How does a binder grip a patch made mostly of loops, where acidic side chains lie close to a basic one and a large aromatic ring? Charged groups give up water reluctantly and need polar partners in return, while a ring favors close, nonpolar company. That is the problem posed by this site on a ProQ/FinO family protein from Ancylobacter, and the binder here is a nanobody. All structures and outcomes below are computed, and none is measured at the bench.

Target sequence: MNAVETPVEKWRQRKTRAEATRELLVQRFPRCFMPKGQPKLPLQKGIRQAIRAVAPEISARRLHEALSDYVHGRTYLRAMTAGAARIDLDGWPDGIVSEDEAREARVRLRRADRNAARKGADHGHRDAA

Starting nanobody: QVQLVESGGGLVQAGGSLTLSCVASGRTSSIKAMGWFRQAPGKEREFVAAIKLKTGLTNYADSVKGRFTISRDDAKNTVYLQMNSLKPEETAVYYCAAMTYLPSPSDEEAYDYWGQGTQVTVSS

Backbone model:
Amino acid sequence: MNAVETPVEKWRQRKTRAEATRELLVQRFPRCFMPKGQPKLPLQKGIRQAIRAVAPEISARRLHEALSDYVHGRTYLRAMTAGAARIDLDGWPDGIVSEDEAREARVRLRRADRNAARKGADHGHRDAA
Amino acid sequence: QVQLVESGGGLVQAGGSLTLSCVASGRTSSIKAMGWFRQAPGKEREFVAAIKLKTGLTNYADSVKGRFTISRDDAKNTVYLQMNSLKPEETAVYYCAAMTYLPSPSDEEAYDYWGQGTQVTVSS
Repeated sequence: MNAVETPVEKWRQRKTRAEATRELLVQRFPRCFMPKGQPKLPLQKGIRQAIRAVAPEISARRLHEALSDYVHGRTYLRAMTAGAARIDLDGWPDGIVSEDEAREARVRLRRADRNAARKGADHGHRDAA
Repeated sequence: QVQLVESGGGLVQAGGSLTLSCVASGRTSSIKAMGWFRQAPGKEREFVAAIKLKTGLTNYADSVKGRFTISRDDAKNTVYLQMNSLKPEETAVYYCAAMTYLPSPSDEEAYDYWGQGTQVTVSS
């Protein structure tokens, strides 16, 4: 009998793969990428192309998954303030966060905070409040 | 293994302009970035500008943005600092510096090689 992966198992595997690739990015580019939960800096535009040029062993799909996971995190969204410097792979300033980008990040951050609060409340019947 | 020699310092009136040069010699192929720092009397040395040699990406201290321009001549292993609209408070010894790794451009501890400095005096 061959095991068939469920949709939940496939989703979990993709999430795990993205987190593993993020850890590789932190190890390879420690002045640019920070571990989960730690403060981040906005990334230069074109960061994906810059990574592909020096780390071609990371597939385009895995890189996309990892970068998407990274930039949607709350610590990254907190860093997206108007006029904040963006950084390249070596941590050098390269570009700035626009007013529109900061506004969008603020909206996304509020949504993420609401979702985290709701999830904590839903989980709380096992955990003390 | 790398020597840096600054030139172009001197006395200039406020509002005037001055161009500093820094010539690198020795094992210059190891240099990844060059920059300028300055130290006024009684103050700590502070970052002014830096340039990545491979890409030409530049960074400036906020106090000099729009007035100073860092540039390079790869054929001569030379970096320039064009200083316009100079102010008396910019009187300082200006130091050229070079790094062989690319951490933060404003972190003076990241620079492996330093010149002897050149005096710039801005009179009112």

Residues are numbered sequentially along each chain, without an antibody numbering scheme. Each trial edits the nanobody and is compared with the parent sequence, meaning the best design up to that point. The starting design cannot be placed on the target with confidence.

## Trial 1: position 99

Hypothetically, would p.Met99Arg make this nanobody worse or better at binding the target? Worse, by prediction. The edit puts a positive charge in place of a flexible, nonpolar side chain in CDR3, the third binding loop. Neither version has a reliable pose, so no contact explains the decline.

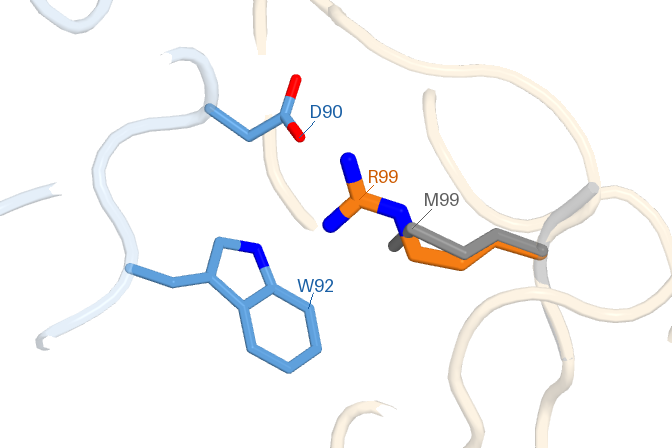
Close-up of p.Met99Arg near target Asp90 and Trp92, with the old binder laid onto the new pose; old side chains are gray, new ones orange and target residues blue. In every panel, a dashed line is a polar contact in that particular model; only those that persist from model to model count as bonds in the text.

## Trial 2: positions 51 and 57

Does p.Ile51Thr/p.Leu57Trp leave binding intact? No, it is predicted to impair it. In CDR2, one hydrophobic residue becomes smaller and more polar while another becomes a bulky aromatic. The placement stays uncertain, and the two effects cannot be separated.

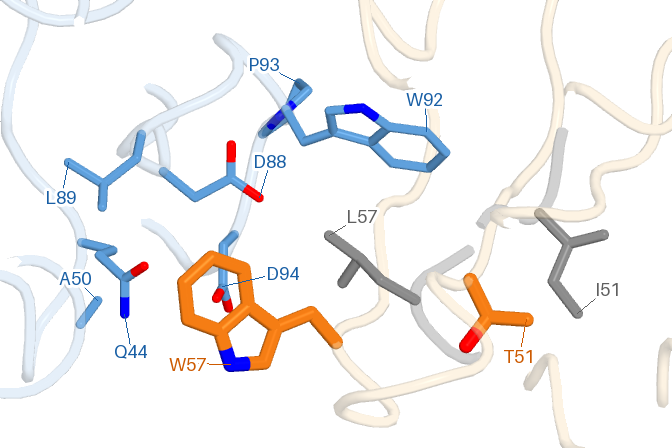
The p.Ile51Thr/p.Leu57Trp edits with target residues including Asp88, Trp92 and Asp94.

## Trial 3: positions 57 and 59

Is p.Leu57Met/p.Asn59Ala harmful or helpful? Harmful, the modelling suggests. Methionine keeps CDR2 position 57 greasy but removes its branch, and alanine strips the amide from position 59. Without a dependable pose, neither edit can be singled out.

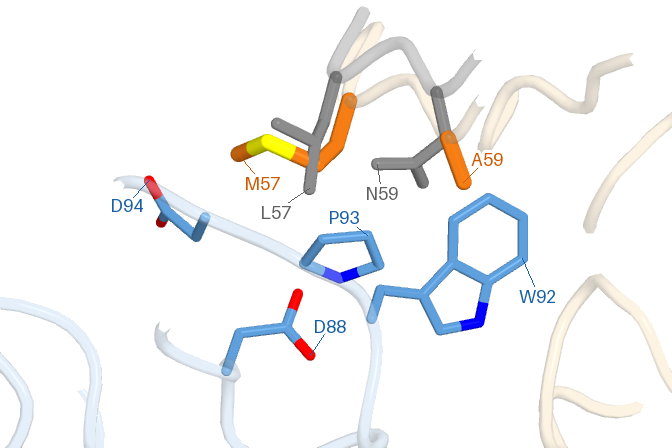
The p.Leu57Met/p.Asn59Ala edits beside target Asp88, Trp92, Pro93 and Asp94.

## Trial 4: position 103

What is the predicted binding outcome of p.Pro103Glu? No meaningful shift. A rigid CDR3 proline gives way to a long, acidic side chain, yet the nanobody still finds no convincing position on the target. The edit is not kept.

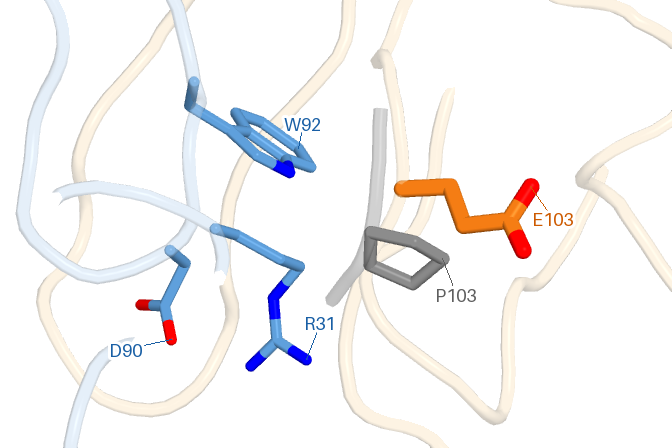
Close-up of p.Pro103Glu with target Arg31, Asp90 and Trp92.

## Trial 5: position 59

Can p.Asn59Gly be regarded as beneficial for engaging the target? No, it is computed to be detrimental. Glycine removes the side chain and allows the CDR2 backbone more freedom, but the poses are too uncertain to show whether either matters.

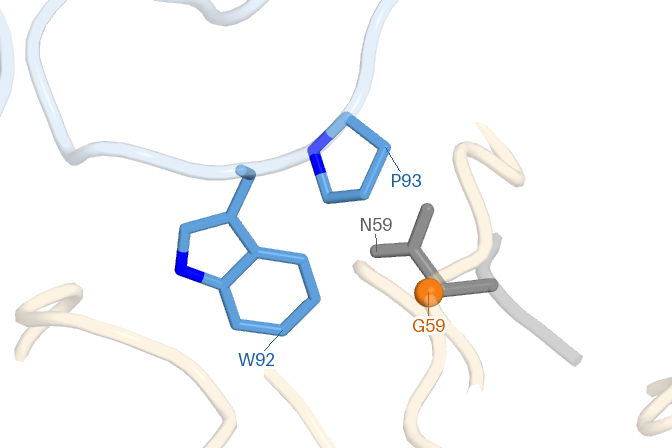
The p.Asn59Gly edit next to target Trp92 and Pro93.

## Trial 6: position 59

Would p.Asn59Leu make the nanobody a worse binder or a better one? Worse, in the prediction. Leucine is close to asparagine in size but has no amide for hydrogen bonding. Again there are no trustworthy contacts to compare.

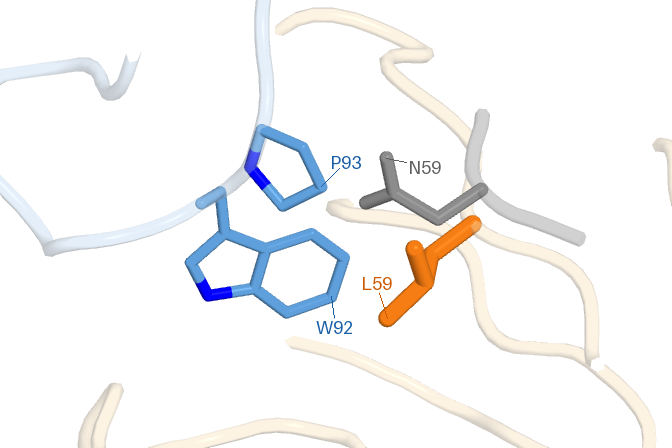
The p.Asn59Leu edit next to target Trp92 and Pro93.

## Trial 7: position 50

Does predicted binding survive p.Ala50Glu intact? No, it suffers. A methyl group at the start of CDR2 becomes a longer, charged side chain. Glutamate may be hard to accommodate there, though the unresolved pose leaves that a guess.

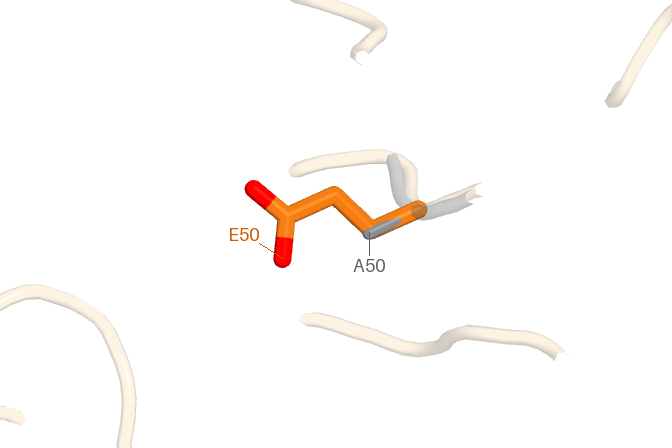
Close-up of p.Ala50Glu, with the old binder laid onto the new pose and no target residue near enough to draw.

## Trial 8: position 52

Is p.Lys52Phe likely to harm or help? The computation points to harm. CDR2 trades a flexible, positively charged side chain for a neutral ring. Neither version settles reliably on the target, so no particular lost contact can be named.

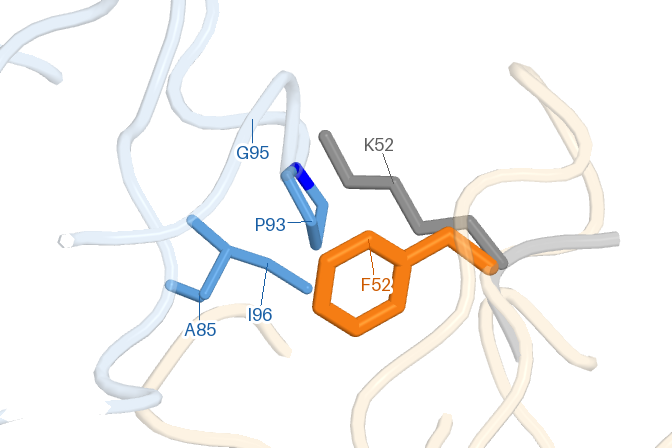
The p.Lys52Phe edit with target Ala85, Pro93, Gly95 and Ile96, the old binder laid onto the new pose.

## Trial 9: positions 51 and 105

What does p.Ile51Trp/p.Pro105Phe do to modelled binding? It reduces it. Large rings enter both CDR2 and CDR3, and the latter loses a proline that restricts its backbone. The pose remains doubtful, and either edit could be responsible.

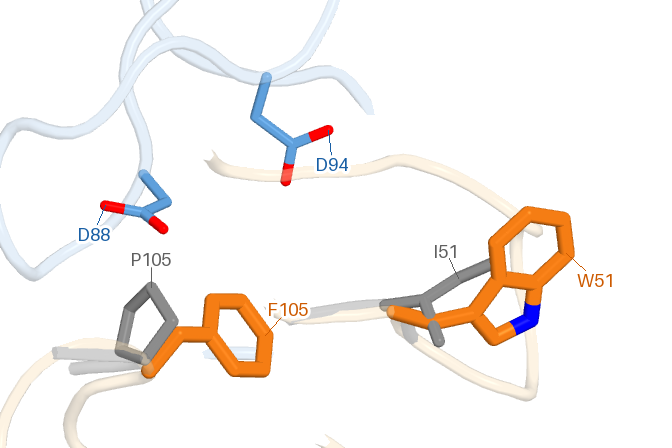
The p.Ile51Trp/p.Pro105Phe edits with target Asp88 and Asp94, the old binder laid onto the new pose.

## Trial 10: position 52

Can p.Lys52Leu be counted as a benefit? No, its predicted effect is detrimental. There is still no credible pose, but leucine and phenylalanine have now both fared worse than lysine, which suggests that hydrophobic surface cannot stand in for its charge.

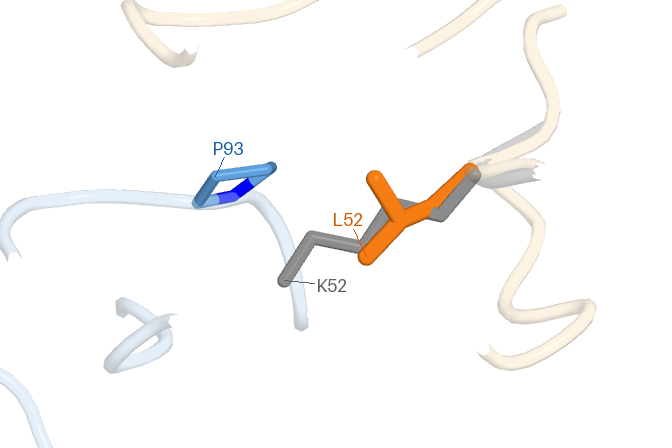
The p.Lys52Leu edit near target Pro93, with the old binder laid onto the new pose.

## Trial 11: position 103

Hypothetically, would p.Pro103Ser weaken binding or strengthen it? Strengthen it, according to the model. The nanobody, previously unplaced, now has an interpretable pose. Its Ser103 rests against the target's Arg31 and hydrogen bonds to it, and also makes a backbone hydrogen bond to the target's Trp92.

Glutamate brought no gain here, so removing proline is evidently not enough. A small, neutral hydroxyl seems to suit this spot. The edit enters the parent sequence.

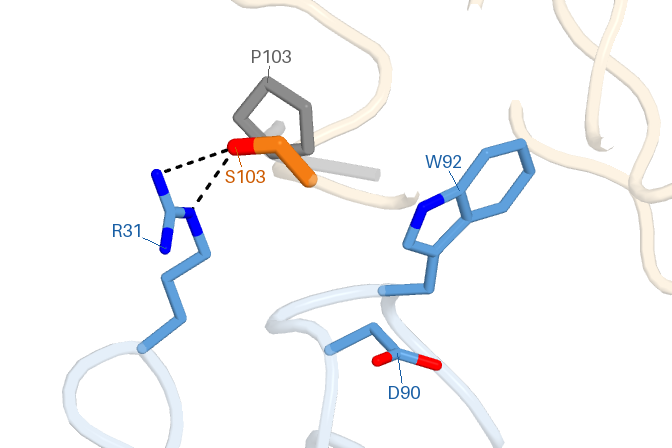
Close-up of p.Pro103Ser with target Arg31, Asp90 and Trp92.

## Trial 12: position 104

Does p.Ser104Arg leave binding intact? Yes, and it is predicted to improve it. The CDR3 serine only grazes the target's Arg31, Asp90 and Trp92. Arginine lies against target Arg31 and Gly91, and its main chain hydrogen bonds with that of Asp90.

This brings two positive charges close together, ordinarily a cost. Arginines can nevertheless stack their flat ends, and the added packing and backbone bond plausibly outweigh the repulsion. The parent sequence now carries both Ser103 and Arg104.

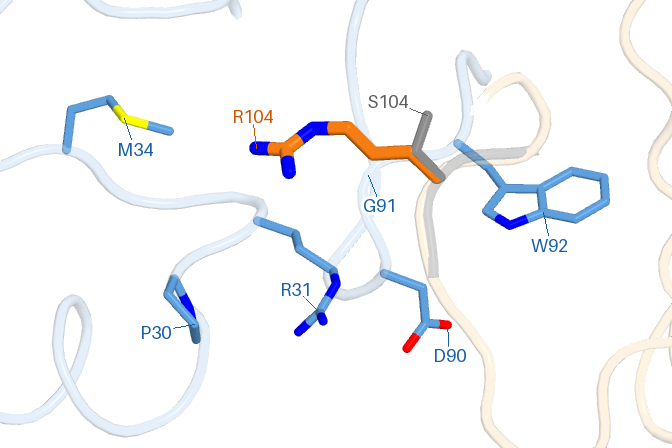
The p.Ser104Arg edit among target residues including Arg31, Asp90, Gly91 and Trp92.

## Trial 13: positions 102 and 105

Is p.Leu102Tyr/p.Pro105Thr harmful or helpful? Very harmful, by prediction. In the parent sequence, CDR3's Leu102 leans on the target's Asp90, and Pro105 sits against the target's Trp92. With both replaced, the nanobody can no longer be placed reliably.

Proline pairs well with an aromatic face and stiffens a loop, so threonine may sacrifice both advantages. Tyrosine may also be too large for position 102. The paired trial cannot distinguish these explanations.

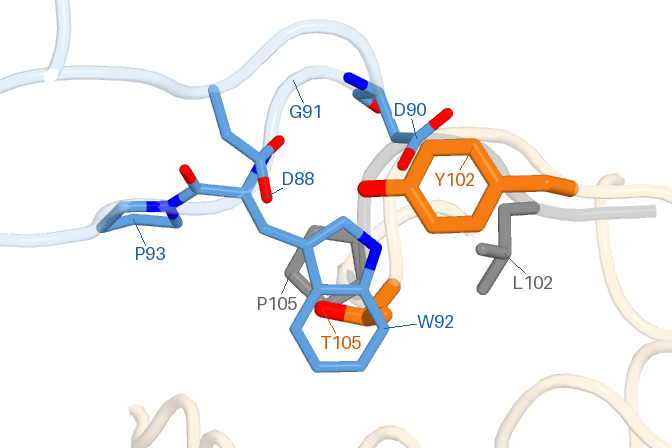
The p.Leu102Tyr/p.Pro105Thr edits with target residues including Asp90 and Trp92, the variant laid onto the earlier design's pose.

## Trial 14: positions 51 and 59

What is the computed binding outcome of p.Ile51Phe/p.Asn59Gly? An improvement. Nanobody position 51 only brushes the target's Trp92, before and after. Asn59 packs against target Trp92 and Pro93, whereas glycine scarcely reaches them. Elsewhere, the nanobody's Leu57 gains contact with target Asp88, while its Arg104 loses its packing against Gly91.

The edited side chains add no direct contact, so a small resettling of CDR2 may be the cause. Glycine alone did worse in the starting design, and phenylalanine is not tested alone, so neither earns the credit. Both join the parent sequence.

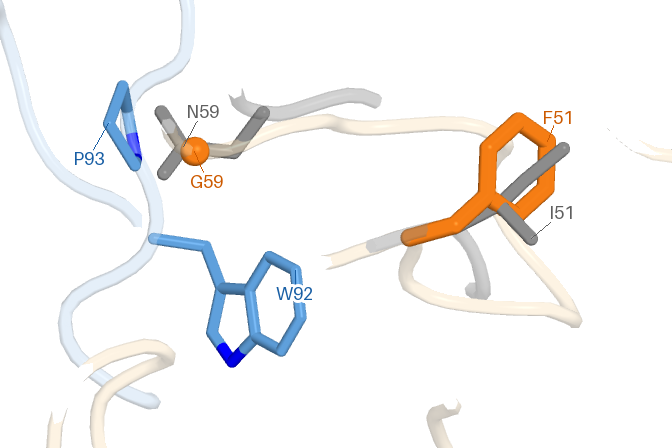
The p.Ile51Phe/p.Asn59Gly edits beside target Trp92 and Pro93.

## Trial 15: position 57

Can p.Leu57Tyr be regarded as beneficial? No, it is predicted to be strongly detrimental. Leucine nestles against the target's Asp88, Trp92 and Asp94. Tyrosine keeps all three contacts and adds a hydrogen bond to Asp94, so the contacts do not explain the loss.

The tryptophan and methionine variants also fared worse, although each carried a second edit. Leucine's compact, branched shape may simply fit best, and it stays.

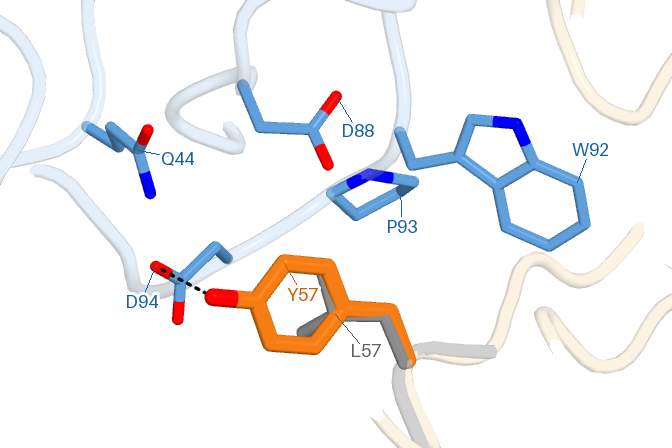
Close-up of p.Leu57Tyr with target residues including Asp88, Trp92 and Asp94.

## Trial 16: position 52

Would p.Lys52Asn make the nanobody worse or better at binding? Far worse, the model predicts. Lys52 forms salt bridges with the target's Asp88 and Asp90 while lying against its Trp92. With asparagine, confidence in the pose disappears.

Lysine offers a hydrocarbon stem for the ring and a positive tip for the acids. Asparagine, leucine and phenylalanine all lack that combination, which could explain why each loses to it.

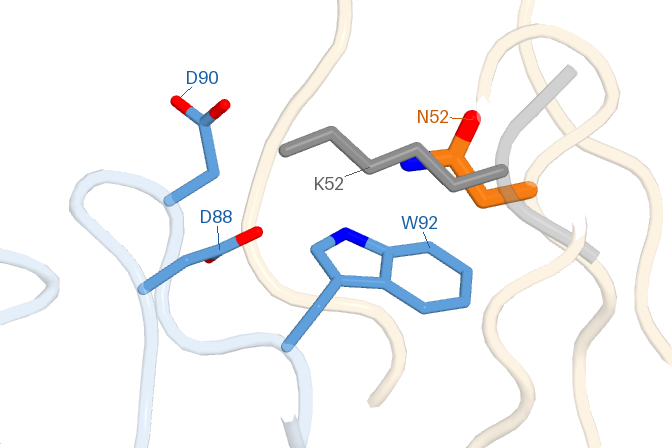
Close-up of p.Lys52Asn with target Asp88, Asp90 and Trp92.

## Trial 17: position 103

Does p.Ser103Asp leave binding unharmed? No, it is expected to impair it. Serine's hydrogen bond to the target's Arg31 becomes a salt bridge with packing, and the backbone bond to target Trp92 remains. However, the nanobody's Leu57 loses contact with target Asp88.

The new charge may be costly to bury near the target's Asp90, or it may shift the pose. Either would be consistent with glutamate's failure to help here. Serine is retained.

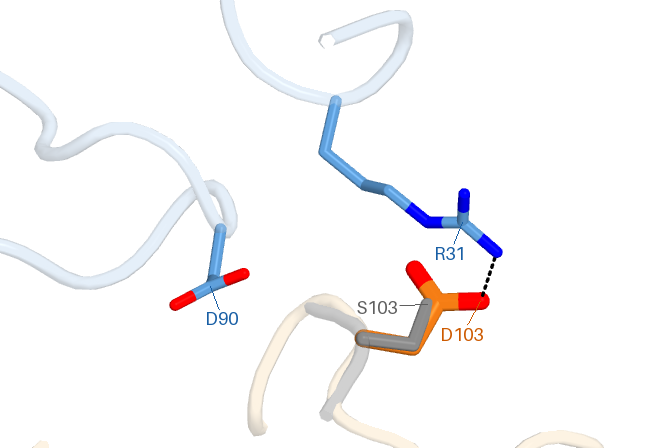
Close-up of p.Ser103Asp with target Arg31 and Asp90.

## The resulting design

The best design comes from trial 14 and carries p.Ile51Phe/p.Asn59Gly/p.Pro103Ser/p.Ser104Arg. It is predicted to bind far better than the starting nanobody, with moderate confidence in the interface.

Final nanobody: QVQLVESGGGLVQAGGSLTLSCVASGRTSSIKAMGWFRQAPGKEREFVAAFKLKTGLTGYADSVKGRFTISRDDAKNTVYLQMNSLKPEETAVYYCAAMTYLSRPSDEEAYDYWGQGTQVTVSS

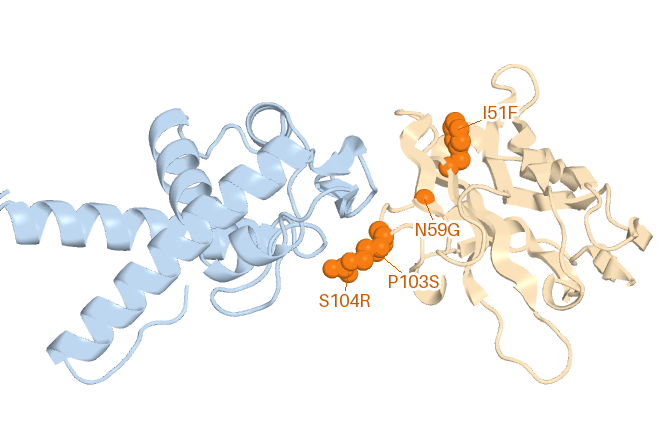
The whole final complex, with the target pale blue, the binder pale orange and side chains that differ from the start as orange spheres.

What does this target want from a binder? The predictions favor small or aliphatic side chains gathered around its Trp92, supplied by the nanobody's Ala33, Ala50, Leu57 and Pro105. They favor a long, positive side chain at binder position 52, where lysine reaches the target's Asp88 and Asp90, with Leu102 also resting on Asp90. Beside the target's Arg31, they favor a small, neutral hydrogen-bonding residue at binder position 103 and arginine at 104, despite the like charges. Phe51 and Gly59 are supported only as a pair.

The predictions argue against neutralizing binder position 52, placing an acid at 50 or 103, putting an aromatic ring at 57, or replacing Leu102 and Pro105 together. At this site, an extra hydrogen bond or salt bridge can accompany weaker predicted binding, so each should be weighed against the fit of the whole interface.